# Interface mutations in a minibinder against the lipoprotein GldH

Target, the gliding motility-associated lipoprotein GldH from Sphingobacteriaceae (possibly one domain of it): MKRLFYAFILLNVLVLAGCDPNTVVDENTIITDKSWPYNVIPKVKAHITDKNAKYDVYLNLRHNGDYRYANIFVRIHETNPKGVSKKERRELKLAELDGRWTGNSAGSLYAHQALIHENYSFPDTGVYTFAIEQNMRENPLKDINDVGIKIVKR

Starting minibinder, 69 residues: MVREVPLKDLEEPPENAILVRNKKTGRVYIFPIDDLIEEKIIRNEEEAEKFAEEFRKRGFHAMIWGSPP

The predicted pose of the binder on its target:
């Protein structure tokens, strides 16, 4: 009976830890063979149901230790439910000048989560599409494992 | 072409350059990639890693700071 009770408690803890009611989306796309050409533009769809809320929008990126640059430029395209798009370029600093990666390491990967919009408003409800384009001079860009978008309702 | 500065004086990372740091002195040498190509020291940007690796073999720290197209 104690073993079954502990298993039930453990299962409930795992379910609760995996559920964040304020997370609208937290989705990454694997970059095939860690080789990211200009024409591969991963997309994340987010369904916004509360136009009066404020949101934090993060760019997720994981790279391996063989990534050859200390930084990365990306272009982020936001398309609203009416099909109107806007674009912005972002630079992420991935390493210090002494060569230390600034991301959180897990195994062979370094994870970065960069706040791109703080306290952000979505004027319409519906599906927004965020597209992430690599914007480095190297094509294809090597050693990026995955990229994505996280949106959290404040 | 090559600019030597103490690391403490480098306020912003340069764009599209190889930074080589002497670990003992903290001096940073900056090699703009376009200048290396123009002077035919490397053939293209893809060879920048090979250039940086030669310094790593000699005990320097080297990194590439890239730029958009």
């Amino acid at each position: 009976m104690k073993r079954l009770f502990y298993a039930f408690i453990l299962l409930n803890v795992l379910v609760l830890a995996g559920c964040d009611p304020n997370t609208v989306v937290d989705e990454n796309t694997i970059i095939t063979d860690k080789s990211w050409p200009y024409n591969v533009i991963p997309k994340v769809k987010a369904h916004i149901t509360d136009k009066n809320a404020k949101y934090d929008v993060y760019l997720n990126l994981r790279h391996n230790g063989d990534y050859r640059y200390a930084n990365i430029f990306v272009r982020i395209h936001e398309t609203n439910p009416k099909g109107v798009s806007k674009k912005e370029r972002r630079e992420l600093k991935l390493a210090e000048l002494d060569g230390r990666w600034t991301g959180n390491s897990a195994g062979s990967l370094y994870a970065h989560q960069a706040l791109i919009h703080e306290n952000y408003s979505f004027p319409d409800t519906g599906v927004y599409t965020f597209a992430i384009e690599q914007n480095m001079r190297e094509n294809p860009l090597k050693d990026i494992n995955d990229v994505g978008i996280k949106i959290v309702k404040r | 072409m090559v600019r030597e500065v103490p690391l403490k004086d480098l306020e912003e990372p340069p764009e599209n350059a190889i930074l080589v740091r002497n670990k003992k002195t903290g001096r940073v040498y900056i090699f703009p990639i376009d200048d290396l190509i123009e002077e035919k020291i490397i053939r293209n940007e893809e060879e920048a890693e090979k250039f940086a690796e030669e310094f790593r073999k000699r005990g320097f720290h080297a990194m590439i700071w890239g730029s958009p197209p």

The site comprised target strand residues, including Asn71, Phe73 and Arg89, and loops around Ala70, Leu97 and Arg137. In the starting binder, Ile64 of strand 4 formed a backbone hydrogen bond with target Ala70, Met63 and Trp65 packed alongside, and the C-terminal loop extended to target Phe73 and Arg137.

All structures and binding outcomes described here were computed, not measured. Each variant was built on and compared with the reference, meaning the best design up to that point.

## The edge facing target Asp98

V20A/A48I/H61N was predicted to leave binding essentially unchanged from the starting design. On binder strand 4, His61 had rested against target Gly99, whereas Asn61 lay against target Asp98 and hydrogen-bonded to its backbone. Binder positions 20 and 48 made no persistent target contact before or after. The mutations were not kept.

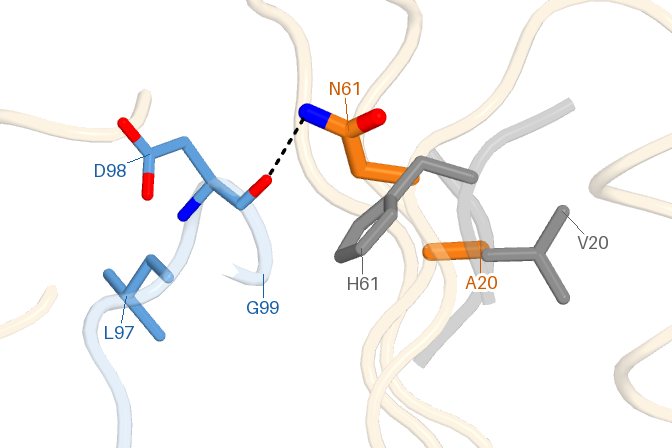
H61N and V20A are shown with target Leu97, Asp98 and Gly99, with old side chains in gray, new ones in orange and target residues in blue. These views use one predicted model apiece and draw its polar contacts as dashes; the discussion ignores those that don't recur across predictions.

Following R21Y, the binder was expected to bind more tightly. Arg21, on binder strand 2, had touched target Asp98 and hydrogen-bonded to its backbone. Tyr21 kept only the packing, while binder Leu19 gained contact with target Leu97. An aromatic ring may have fitted this loop better than a long, flexible side chain. This variant became the reference.

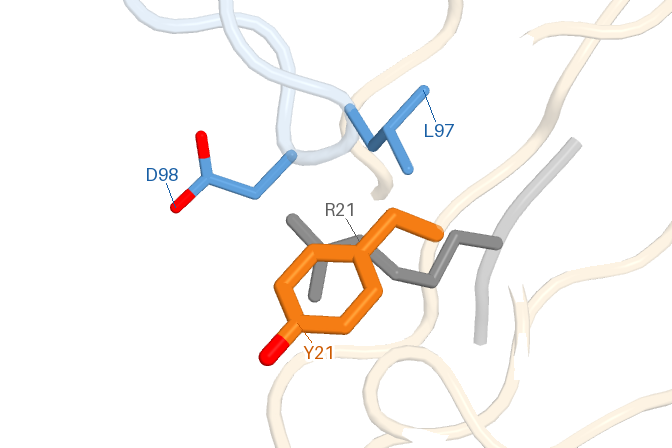
R21Y is shown with target Leu97 and Asp98.

## The binder's C-terminal loop

In silico, the affinity of the G66Y variant declined sharply, and it was discarded. Binder Gly66, just past strand 4, had hydrogen-bonded through its backbone to target Asn71. With tyrosine, the binder could not be placed reliably, so the new contacts were unknown. A plausible inference was that the ring had no room there.

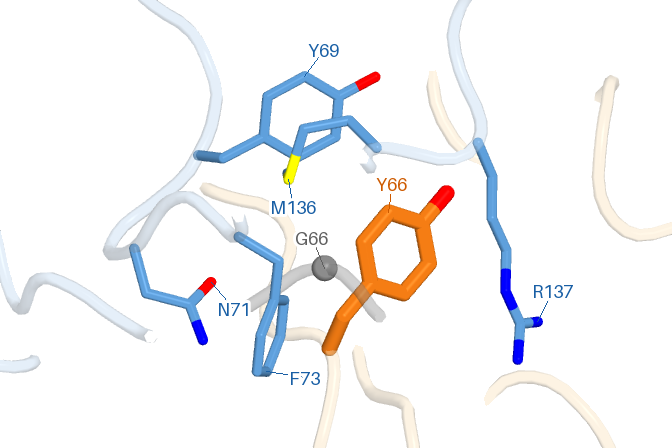
G66Y is shown with target Tyr69, Asn71, Phe73, Met136 and Arg137.

The S67I mutation was modelled as neutral for binding and was not retained. Binder Ser67 had shared a main-chain hydrogen bond with target Arg137, which Ile67 replaced with packing. Binder Pro68 gained contact with target Asn135 while binder Leu19 lost target Leu97, changes that may have offset one another.

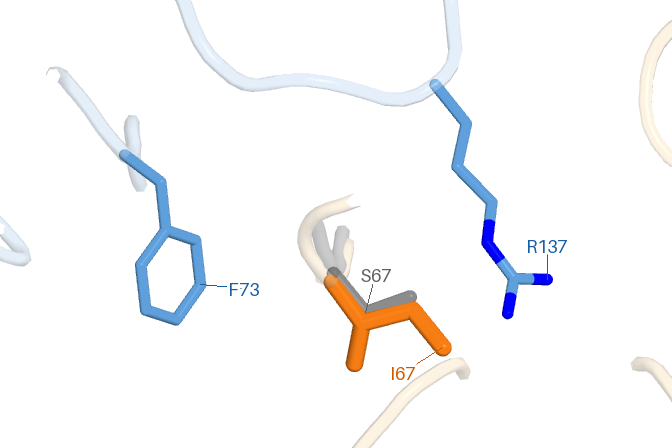
S67I is shown with target Phe73 and Arg137.

Against the reference, S67H was predicted to give a poorer binder. His67 packed against target Arg137 and hydrogen-bonded to it, replacing the bond between the two backbones. Isoleucine had given up that same bond without penalty, so its loss alone did not explain the decline. Serine was kept.

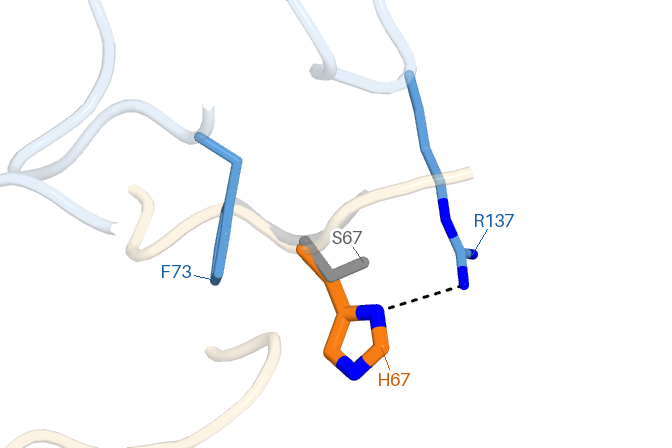
S67H is shown with target Phe73 and Arg137.

## Strand 4 and the loops around it

Following L10V/M63K/S67P, the binder was expected to bind far less tightly. Binder Met63 had lain against target Ala70, Gly99 and Trp101, and Lys63 exchanged Ala70 for Ala95. In the binder's loops, Val10 preserved the contact with target Leu97, while Pro67 traded the backbone bond to target Arg137 for packing.

The surroundings also shifted. Binder Leu19 and Trp65 lost target Leu97, and binder Pro68 lost target Arg89. Meanwhile, binder Trp65 hydrogen-bonded to target Glu91, and binder His61 and Pro69 met target Asp98 and Phe73, respectively. A charge in a largely nonpolar patch or a proline-constrained backbone could have been responsible, but neither was tested alone. The variant was rejected.

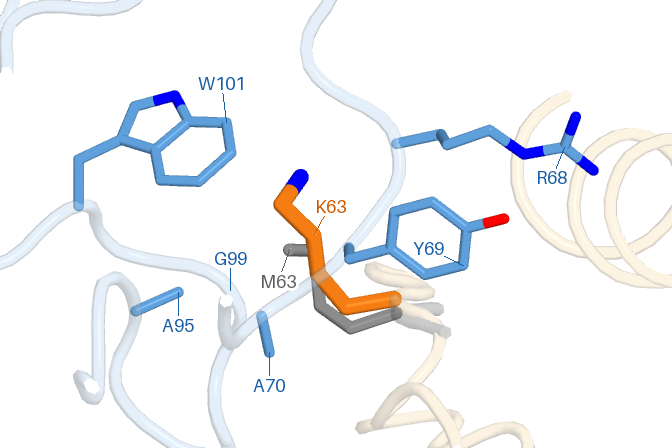
M63K is shown with target residues including Ala70, Ala95, Gly99 and Trp101.

The computed affinity of the H61I variant improved over the reference, and the mutation was carried forward. Binder His61 had only grazed target Asp98, and Ile61 lightly brushed both Asp98 and Gly99. Binder Pro13 also gained packing against target Lys93. The preference of β-branched residues for strands may have contributed, although such faint contacts left the cause uncertain.

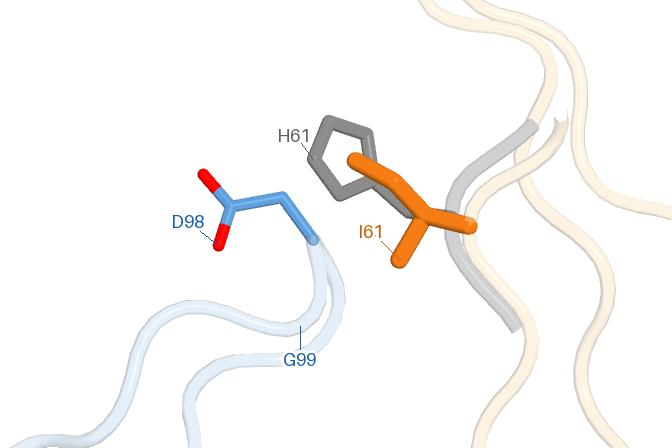
H61I is shown with target Asp98 and Gly99.

The E12P mutation severely hurt predicted binding and was dropped. Glu12, in a binder loop, had made no lasting target contact, and Pro12 scarcely reached target Leu97. The adjacent binder Pro13 lost its contact with target Lys93, suggesting that consecutive prolines forced the loop into a less suitable shape.

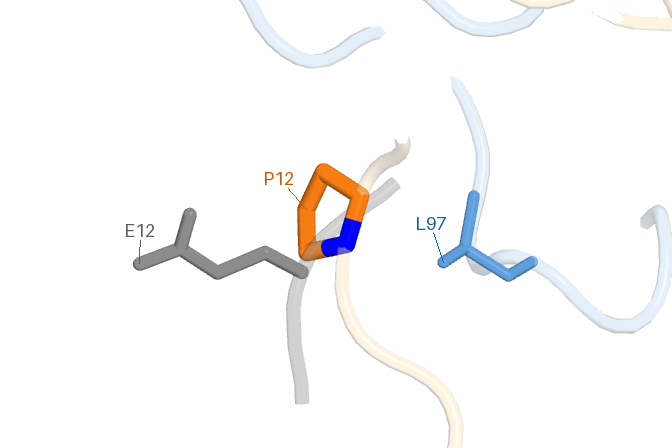
E12P is shown with target Leu97, with the old binder superimposed on the new pose.

P13R was predicted to make the binder poorer than the reference. Binder Pro13 had packed against target Lys93, whereas Arg13 formed a salt bridge with target Glu91. The new charge pair apparently did not make up for the packing or loop rigidity of proline, which was retained.

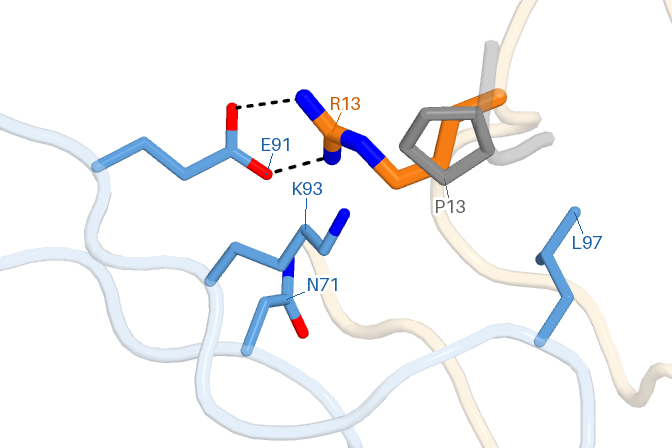
P13R is shown with target Asn71, Glu91, Lys93 and Leu97.

With E49D/I61A/G66S, the binder was expected to bind about as tightly as the reference. Each new residue behaved like its predecessor: Asp49 on helix 2 lay against target Arg68, Ala61 skimmed target Asp98 and Gly99, and the Ser66 backbone bonded to target Asn71. Binder Pro13 and Trp65 gained packing with target Leu97 and Ala95, respectively, and the binder Ser67 backbone bonded to target Arg137. Position 66 thus seemed to tolerate a small side chain, although opposing effects could have cancelled. The reference stood.

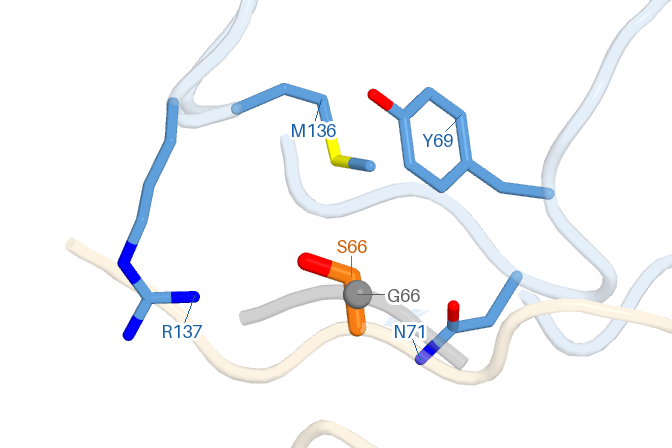
G66S is shown with target Tyr69, Asn71, Met136 and Arg137.

In silico, the affinity of the S67Q variant was on par with the reference, and it was not adopted. Binder Ser67 had hydrogen-bonded to target Arg137, and Gln67 did so backbone to backbone, while binder Pro68 gained target Asn135. Like isoleucine, glutamine appeared to alter how Arg137 was engaged without net benefit.

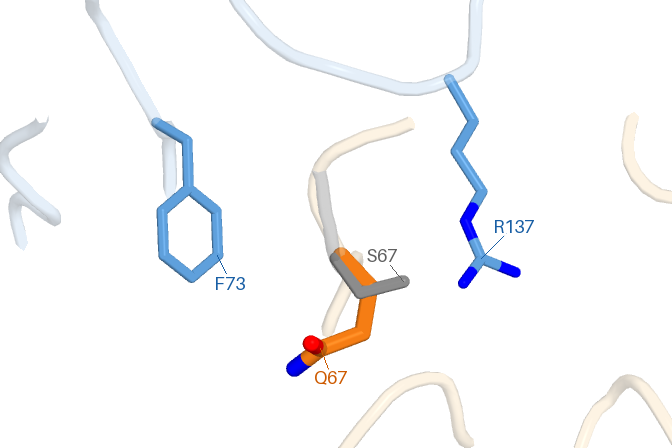
S67Q is shown with target Phe73 and Arg137.

## The surface around target Leu97

The Y21R reversion hurt modelled binding, so tyrosine stayed. Binder Tyr21 had packed against target Asp98, which Arg21 hardly reached. Binder Leu19 also lost target Leu97, and binder Met63 lost target Trp101. Together with the earlier R21Y result, this suggested that tyrosine supported neighbouring contacts as well as its own.

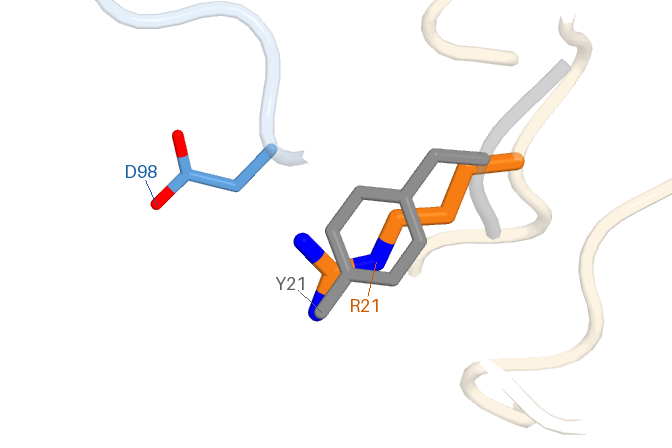
Y21R is shown with target Asp98.

Against the reference, L10A was predicted to yield a better binder. Binder Leu10 had packed against target Leu97, whereas Ala10 made only marginal contact. Binder Glu12 now packed and formed a salt bridge with target Lys93, which binder Pro13 and Trp65 no longer touched. Binder Met63 gained target Ala95, and binder Ser67 lost its hydrogen bond to target Arg137. The smaller side chain may have let its loop settle so that the charges could pair. This variant became the reference.

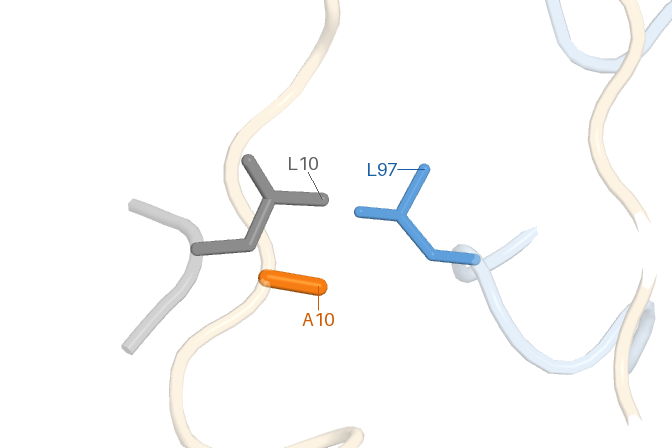
L10A is shown with target Leu97.

Following L19I, predicted binding was about as tight as before. On binder strand 2, leucine and isoleucine both packed against target Leu97, although binder Trp65 lost contact with that residue in the variant. Either branched aliphatic side chain seemed adequate, and leucine was kept.

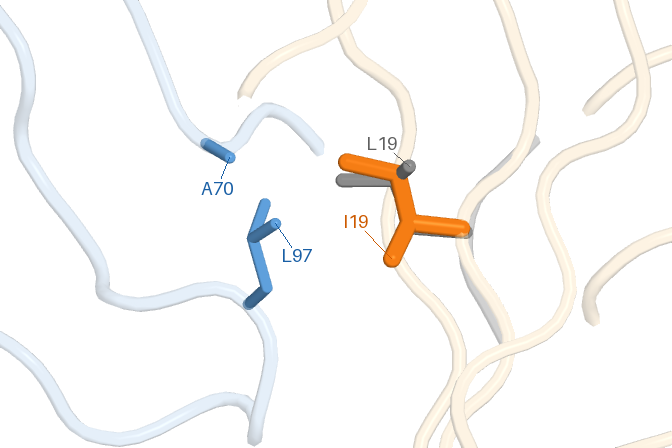
L19I is shown with target Ala70 and Leu97.

## The periphery and the region near target Arg137

The computed affinity of the V2F/N16M/K57R variant improved over the reference, and all three mutations were carried forward. Binder loop residue 16 only brushed target Arg137, whether asparagine or methionine. Neither binder position 2, in a loop, nor position 57, on helix 2, made a stable target contact before or after. The contacts did not explain the gain, and no individual mutation could be credited.

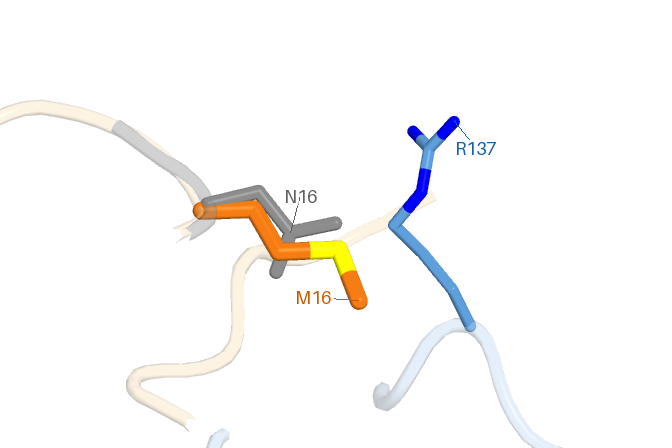
N16M is shown with target Arg137.

The E12D/W65S/P68Q combination greatly hurt predicted binding and was rejected. The shorter binder Asp12 lost the packing and salt bridge with target Lys93. Binder Trp65 had covered target Ala70, Asn71 and Leu97, whereas Ser65 merely grazed Asn71. Binder Gln68 still packed against target Phe73 and Arg89, but hydrogen-bonded to Arg89 in place of the backbone bond to target Arg137. Binder Pro13 met target Leu97, and binder Glu15 met target Phe73 while approaching the likewise negative target Glu91. Lost aromatic packing and poorer charge pairing were plausible causes, but their effects could not be separated.

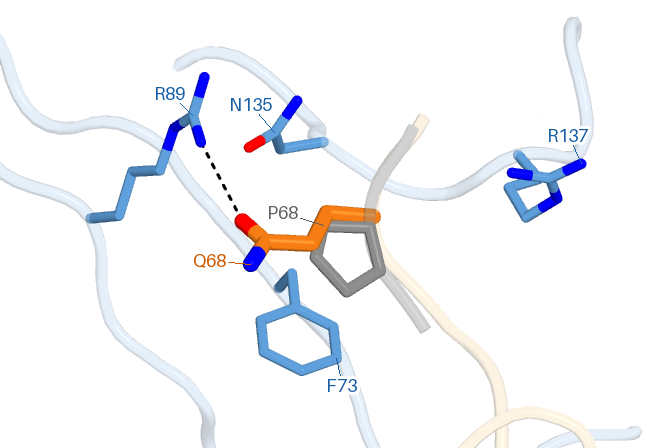
P68Q is shown with target Phe73, Arg89, Asn135 and Arg137.

## The interface as a whole

The best design carried V2F/L10A/N16M/R21Y/K57R/H61I. It was predicted to bind far better than the starting design, and its interface was modelled with confidence.

Final sequence: MFREVPLKDAEEPPEMAILVYNKKTGRVYIFPIDDLIEEKIIRNEEEAEKFAEEFRRRGFIAMIWGSPP

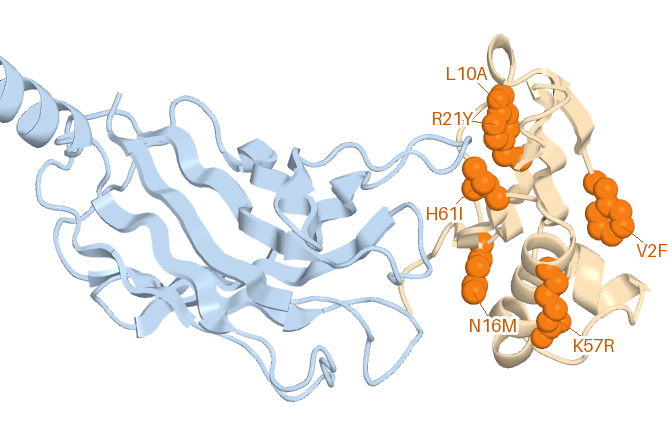
The final complex is shown with the target in pale blue, the binder in pale orange and side chains that differ from the start as orange spheres.

The predictions favored an interface centred on binder strand 4, with the Ile64 backbone paired to target Arg68 and Ala70. Large hydrophobic side chains flanked it: Met63 against target Ala70, Ala95, Gly99 and Trp101, and Trp65 against target Ala70, Asn71 and Leu97. A small residue at binder position 66 led into Pro68 and Pro69, which covered target Phe73, Arg89, Asn135 and Met136. Serine, isoleucine and glutamine served comparably at binder position 67.

Around target Leu97 and Asp98, the models preferred a binder with tyrosine at 21, leucine or isoleucine at 19, alanine over leucine at 10, and isoleucine over histidine at 61. Binder Glu12 and Glu45 supplied negative charges for target Lys93 and Arg137, respectively. The predictions argued against tyrosine at binder position 66, histidine at 67, proline at 12 and arginine at 13 or 21. Lysine at 63 and serine at 65 were also suspect, although each was tested only alongside other mutations.